Side chains at the interface of a minibinder and BCL2 like 15

Our target was BCL2 like 15 from Neognathae birds, or possibly one domain of it: MRTFEEQTVCVVEALFDDLLNEDEADFRCLQTDSGVSVQSEEEPPSGFDPVIIANRLRQIGDQCNMDFERVSSQVLREVLMGKMEKFGAAVDSLCRRWSDQNPELVYERAFLSVSVKLMMYILKKGAANVNPGHLVKAINENTQVKNYIEARGGWEKLDN

We started from this 69-residue minibinder: NPEIEELRRIIERLKAAGASSLQMFKNISYASRPLSYIEWLDRRGASEERVQSKINFLRRYLEELERQQ

Here is the predicted structure of the unmutated complex.
């Protein structure tokens, strides 16, 4: 049986697989001449399915409409320049800013949304030193987020 | 992992040689992201089959880029 922290790894890796598959499709334009078989993922089993949960997490990230290029934040600029050890601090700073502007936001949901959106943004810009561990660490070290998810039935019930 | 180091050397060689086009520059630059992910998977002890599958894909891709240079 997986712990919450182990489930976070599975979910975030599935998220990275999905995000990097978009890049792999671009790479495959150079290679794929013969219509290699496409595996269907349309009907995964119920329960803990990291692919389904990662899709829900991606949708939560899409709810963040923050323009990271316009935000005045030293820690965010350091992360965008490659200092990924500061990823969690950047997320926290951005969450406070977003919550100040939108007091109806639940903190834990804002944290998930910002952490995922920023990770997607960094990957889209081509940053070389990013890996799942940065997002996993940010989520697993946030006790409020862990408690929020577990109180709602765990990762498998996220936005279900 | 010696296969991951080989892939890193190929990427650095492609970068050092310079890109023949804007598309080639983009393709070479993007190869570092799947390499970093493969390093993560290997370091955390993901299955050998999963790691090898991603290594094989990236190697084939990089070899095609070298052929096109």
């Amino acid at each position: 049986m997986r712990t919450f922290e182990e489930q976070t790894v599975c979910v975030v890796e599935a998220l990275f697989d999905d995000l990097l598959n978009e890049d792999e499709a671009d790479f495959r334009c150079l290679q794929t001449d013969s219509g290699v078989s496409v595996q269907s993922e349309e009907e995964p089993p119920s329960g803990f399915d990291p692919v389904i949960i990662a899709n829900r997490l991606r949708q939560i990230g899409d709810q963040c409409n923050m323009d990271f290029e316009r935000v005045s934040s030293q820690v965010l600029r350091e992360v965008l320049m490659g200092k990924m050890e500061k990823f969690g601090a950047a997320v926290d700073s951005l969450c406070r800013r977003w919550s100040d502007q939108n007091p109806e936001l639940v903190y834990e949901r804002a944290f998930l949304s910002v952490s995922v959106k920023l990770m997607m943004y960094i990957l889209k810009k081509g940053a070389a030193n990013v890996n799942p561990g940065h997002l996993v660490k940010a989520i697993n070290e946030n006790t409020q987020v862990k408690n929020y998810i577990e109180a709602r039935g765990g990762w498998e019930k996220l936005d279900n | 992992n010696p296969e991951i180091e080989e892939l890193r050397r190929i990427i650095e060689r492609l970068k050092a040689a310079g890109a023949s086009s804007l598309q080639m520059f983009k393709n070479i630059s993007y190869a570092s992201r799947p390499l970093s992910y493969i390093e993560w998977l290997d370091r955390r002890g993901a299955s050998e089959e999963r790691v090898q599958s991603k290594i094989n894909f990236l190697r084939r891709y990089l070899e095609e880029l070298e052929r096109q240079q």

Let me walk you around the site. On the target, a helix presented acidic Glu13 and Asp17 among hydrophobic Val9, Phe16 and Leu20. A loop followed, from Asp23 to Leu30, and the stretch from Leu123 to Val136 completed the surface. The binder faced it with its second and third helices. Every structure and outcome you will hear about was computed, and none was measured at the bench. Each variant was made from the best design so far, which I'll call the reference.

We began with Arg44Lys, in the binder's second helix, where arginine lay against target Val9 and formed a salt bridge with Glu13. The prediction flagged a possible loss of affinity. The variant could not be placed reliably on the target. Lysine kept the charge, so arginine's reach or its broad guanidinium group may have mattered.

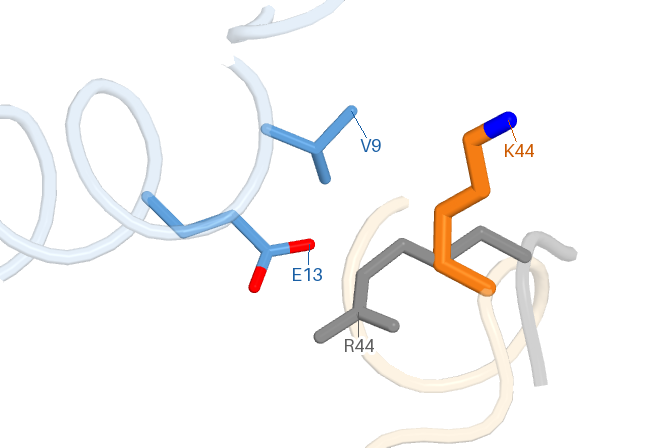
Arg44Lys is shown with the old side chain in gray, the new one in orange, and target Val9 and Glu13 in blue. The close-ups each come from a single predicted structure, whose polar contacts are dashed; a bond that most other predictions lack is treated as absent in the text.

Phe57Tyr/Arg60His changed the third helix, where Phe57 rested on target Glu24, Phe27 and Arg28, and Arg60 had no regular partner. Upon these mutations, the modelled complex formed about as readily. Tyr57 held no lasting contact and His60 only grazed target Leu30, suggesting that the phenylalanine's packing was dispensable. The reference stayed.

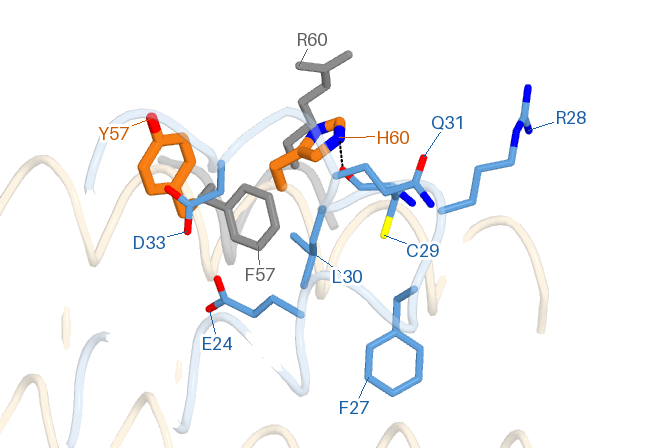
Phe57Tyr/Arg60His is shown with target Glu24, Phe27, Arg28 and Leu30.

Leu41His replaced a second-helix leucine that leaned on target Glu13. With it, the binder was predicted to hold the target less tightly. No dependable bound arrangement emerged, so I can only suggest that a polar ring fitted poorly in the leucine's place.

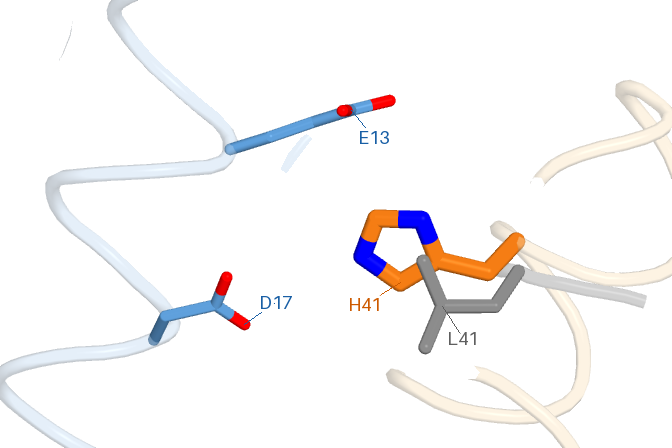
Leu41His is shown beside target Glu13 and Asp17.

Arg60Tyr was built from the same reference, at a position with no consistent target contact. Its predicted binding was neither stronger nor weaker. Tyrosine found no partner either, which probably explained the tie, and it was not kept.

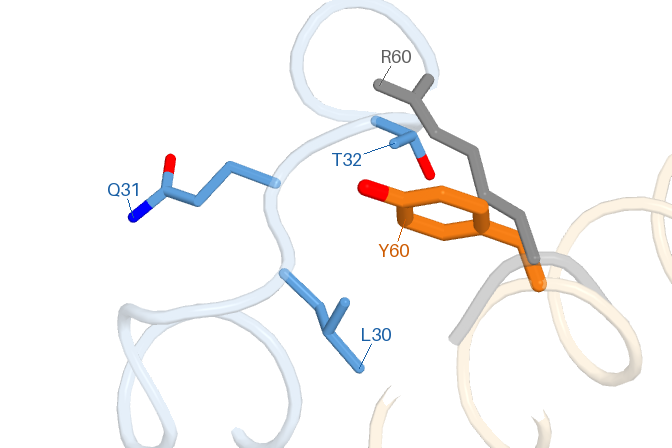
Arg60Tyr is shown near target Leu30, Gln31 and Thr32.

Arg50Glu reversed a third-helix charge that had paired with both target Glu13 and Asp17. In predicted binding, the advantage went to the reference. The variant's placement was uncertain, but it had presumably lost the attraction to both carboxylates.

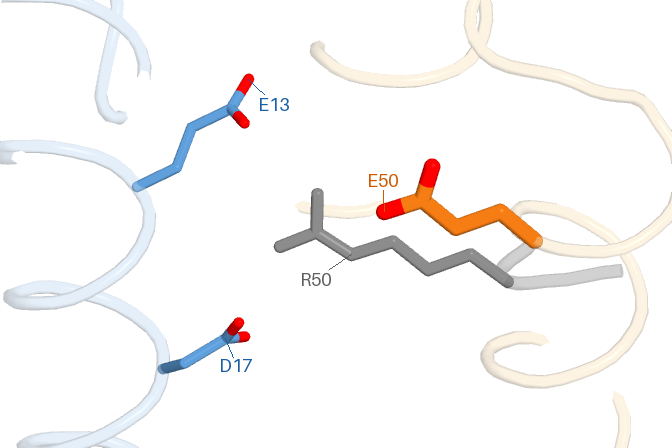
Arg50Glu is shown with target Glu13 and Asp17.

Pro34Gln replaced a second-helix proline that made no sustained contact. For this binder, the mutation was predicted to help binding, and the variant became the reference. Glutamine merely brushed target Leu20. Nearby, binder Ser36 gained a hydrogen bond to target Asn131, while binder Arg33 traded its contacts with target Gly126 and the Leu123 backbone for packing on Ala127 and Ala128. Proline cannot donate a backbone hydrogen bond, so removing it may have let the helix settle differently.

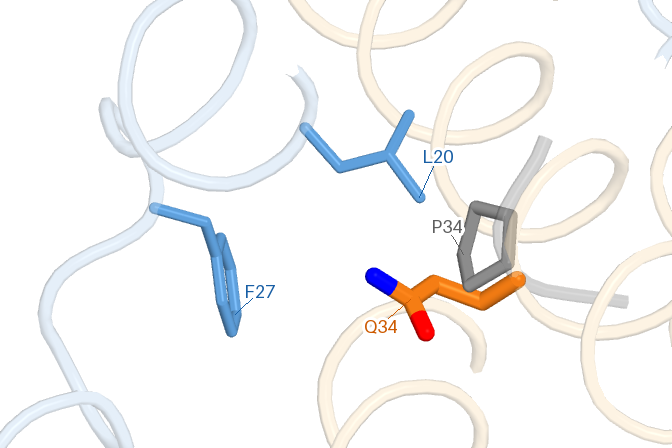
Pro34Gln is shown near target Leu20 and Phe27.

Further along that helix came Trp40Tyr. The tryptophan hydrogen-bonded to target Glu13 and covered Asn131, Pro132 and Gly133. Here the prediction flagged a possible large gain in affinity, and the mutation was carried forward. Tyrosine kept those contacts and also packed against Glu13. Binder Gln23 and Lys26 engaged the target's acidic loop, although contacts with target Phe27 and the bond from binder Ser36 to target Asn131 were lost. Perhaps the smaller ring seated the whole helix better.

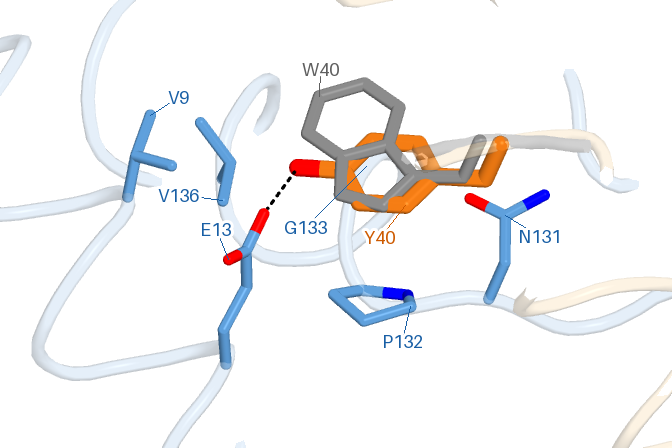
Trp40Tyr is shown among target Glu13, Asn131, Pro132 and Gly133.

Tyr37Phe removed a hydroxyl from the second helix. The tyrosine lay against target Phe16, Asp17, Leu20 and Pro132, with hydrogen bonds to Asp17 and the Glu13 backbone. Upon this mutation, the complex was predicted to form as readily as before, so the reference stood. Phenylalanine kept the packing without those bonds, suggesting that the ring did most of the work.

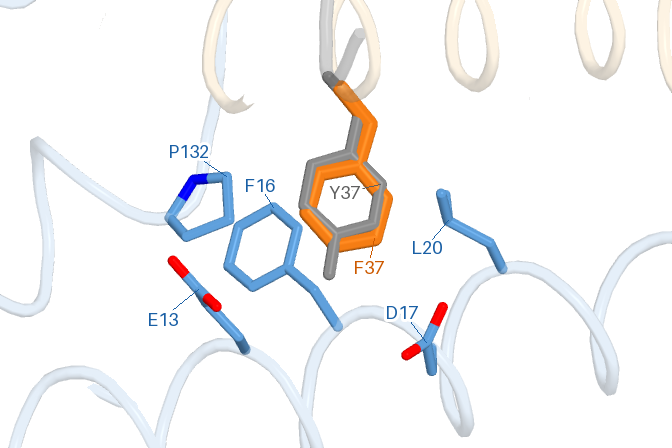
Tyr37Phe is shown with target Glu13, Phe16, Asp17, Leu20 and Pro132.

Arg50Asn put a short, neutral side chain where arginine bridged target Glu13 and Asp17. With it, the modelled binder appeared to bind far less tightly. Asparagine made no steady contact. Both replacements at this position pointed to the value of the salt bridges, and evidently a loss did not require charge reversal.

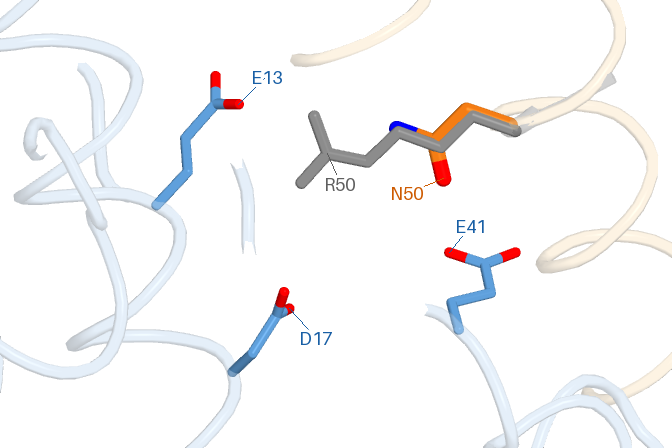
Arg50Asn is shown with target Glu13, Asp17 and Glu41.

Arg33Lys/Tyr37Phe was built next. In the second helix, Arg33 paired with target Asp23, touched Leu20, Ala127 and Ala128, and bonded to the Gly126 backbone, while Tyr37 sat as I just described. The variant was the stronger predicted binder and became the reference. Lys33 kept the salt bridge, lay along target Leu20, Leu123, Gly126 and Ala128, and bonded to the Leu123 backbone. Phe37 rested on target Glu13, Phe16, Asp17 and Pro132, and binder Ser36 gained a bond to the backbone of target Ala128. Since Tyr37Phe alone had been neutral, the lysine's fit probably made the difference, though it may have needed the phenylalanine beside it.

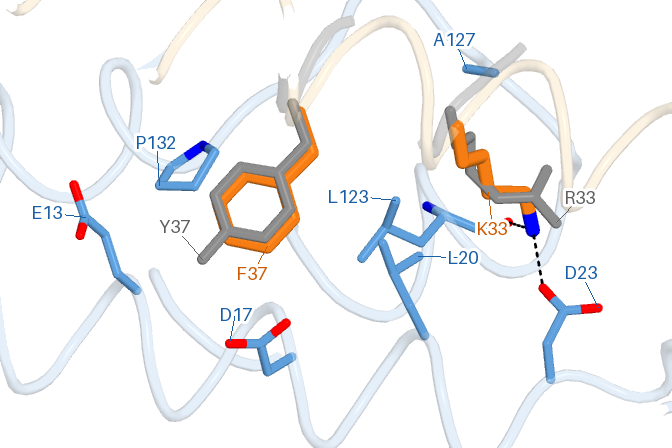
Arg33Lys/Tyr37Phe is shown with target Asp17, Leu20, Asp23, Leu123 and Pro132.

Phe37Ala then removed the ring that lay on target Glu13, Phe16, Asp17 and Pro132. In computed binding, the reference had a large advantage. Alanine scarcely reached Phe16, and the binder shifted on the target, probably because a methyl group could not fill the space.

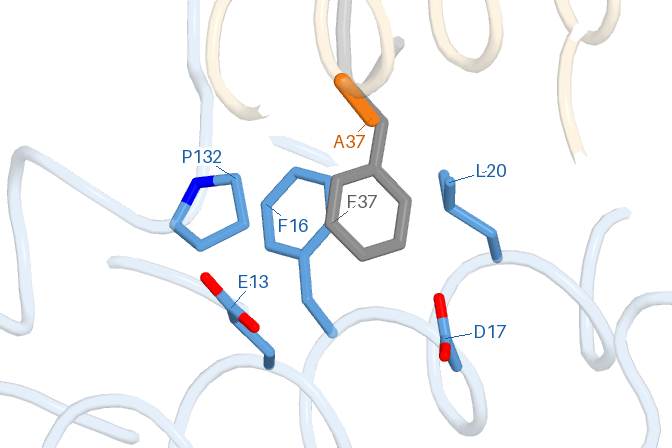
Phe37Ala is shown with target Glu13, Phe16, Asp17, Leu20 and Pro132.

Phe37Leu exchanged that same ring for a branched aliphatic side chain. For this binder, the mutation was predicted to be neutral, and phenylalanine stayed. Leucine still met target Phe16 and Pro132, so hydrophobic bulk seemed to count for more than aromaticity.

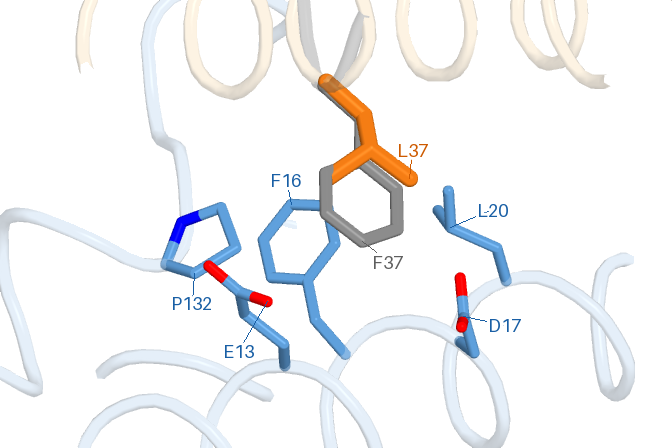
Phe37Leu is shown with target Glu13, Phe16, Asp17, Leu20 and Pro132.

Ser36His/Lys54Tyr altered both contacting helices. Ser36 hydrogen-bonded to the backbone of target Ala128 and Val130, and Lys54 paired with target Asp17. The prediction flagged a possible large loss of affinity. There was no trustworthy bound structure to inspect. Histidine may have crowded the loop, and tyrosine could not make the salt bridge, but we cannot divide the blame.

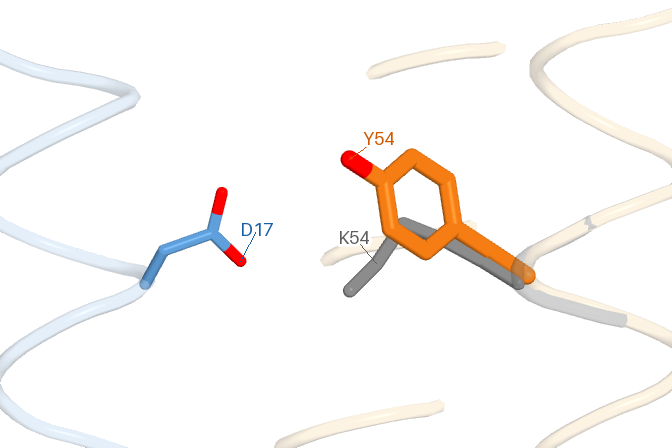
Lys54Tyr is shown near target Asp17, with the variant laid onto the earlier design's pose.

Gln23Arg/Tyr61Glu changed two residues facing the acidic loop. Second-helix Gln23 bonded to the backbone of target Glu24 and touched Asp26, while third-helix Tyr61 bonded to the backbone of target Asp26 and lay on Cys29 and Leu30. Upon these mutations, the modelled complex formed less readily. Arg23 only skimmed target Arg28, Glu61 sat near the like charge of target Glu24, and binder Lys26 and Asn27 lost their holds on the loop. Repulsion and lost hydrogen bonds may both have contributed, but neither mutation was tested alone.

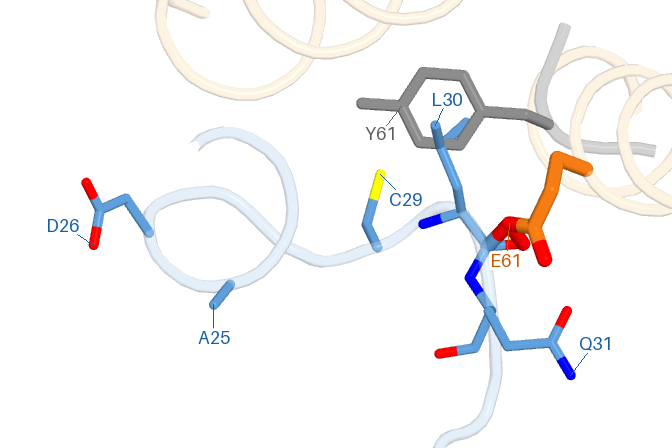
Tyr61Glu is shown with target Ala25, Asp26, Cys29, Leu30 and Gln31.

Gln23Trp/Arg60Tyr replaced that same glutamine on target Glu24 and Asp26, along with an arginine that now just reached target Leu30. With this pair, the binder was expected to bind far less tightly. Its position was too uncertain for contacts to explain why. Arg60Tyr had been neutral in an earlier background, so I would suspect the bulky tryptophan, though that remained unproven.

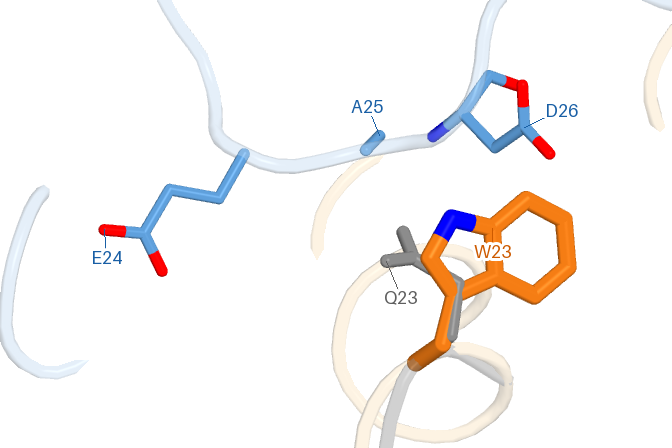
Gln23Trp is shown near target Glu24, Ala25 and Asp26, with the variant laid onto the earlier design's pose.

Arg44Asn was built at the position where arginine still touched target Val9 and paired with Glu13. It was by far the weaker predicted binder. Asparagine held no contact, and binder Tyr40 lost its hydrogen bond to target Glu13. Together with the lysine result, this suggested a need for both arginine's charge and its shape.

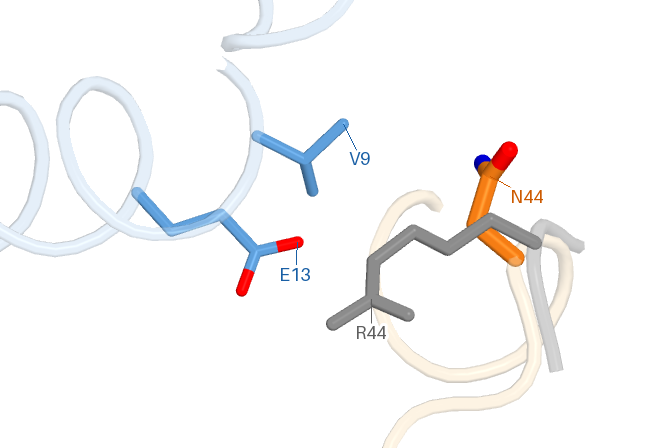
Arg44Asn is shown beside target Val9 and Glu13.

The best design overall carried Arg33Lys/Pro34Gln/Tyr37Phe/Trp40Tyr. It had a confidently modelled interface and was predicted to bind far better than the start. Here is its sequence: NPEIEELRRIIERLKAAGASSLQMFKNISYASKQLSFIEYLDRRGASEERVQSKINFLRRYLEELERQQ

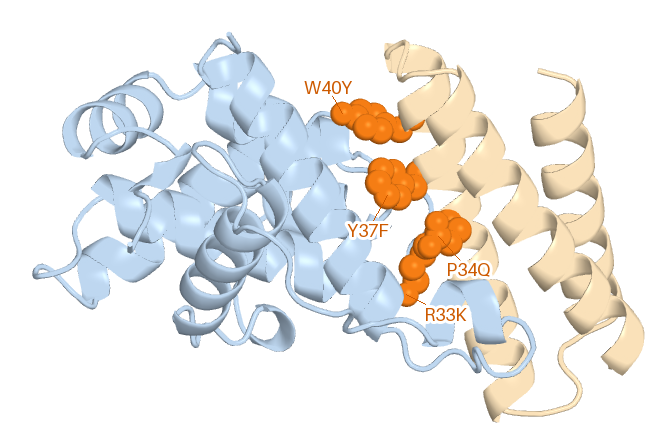
The whole final complex is shown with the target in pale blue, the binder in pale orange, and side chains that differ from the start as orange spheres.

So what did this target want? The predictions favored positive charge facing its acids: binder Arg44 at target Glu13, binder Arg50 across target Glu13 and Asp17, and binder Lys33 at target Asp23. They favored a substantial hydrophobic side chain at binder position 37, against target Phe16 and Pro132, where phenylalanine, tyrosine and leucine all served. In the same helix, they preferred tyrosine to tryptophan at 40 and glutamine to proline at 34.

Paired mutations gave more tentative support for keeping binder Gln23, Ser36 and Tyr61 as hydrogen-bond partners for the target's loop backbones, and Lys54 as a further positive charge, while binder positions 57 and 60 looked tolerant. What the predictions argued against in the binder was replacing Arg44 or Arg50, shrinking position 37 to alanine, putting histidine at 41, and probably bringing negative charge near the target's acidic loop.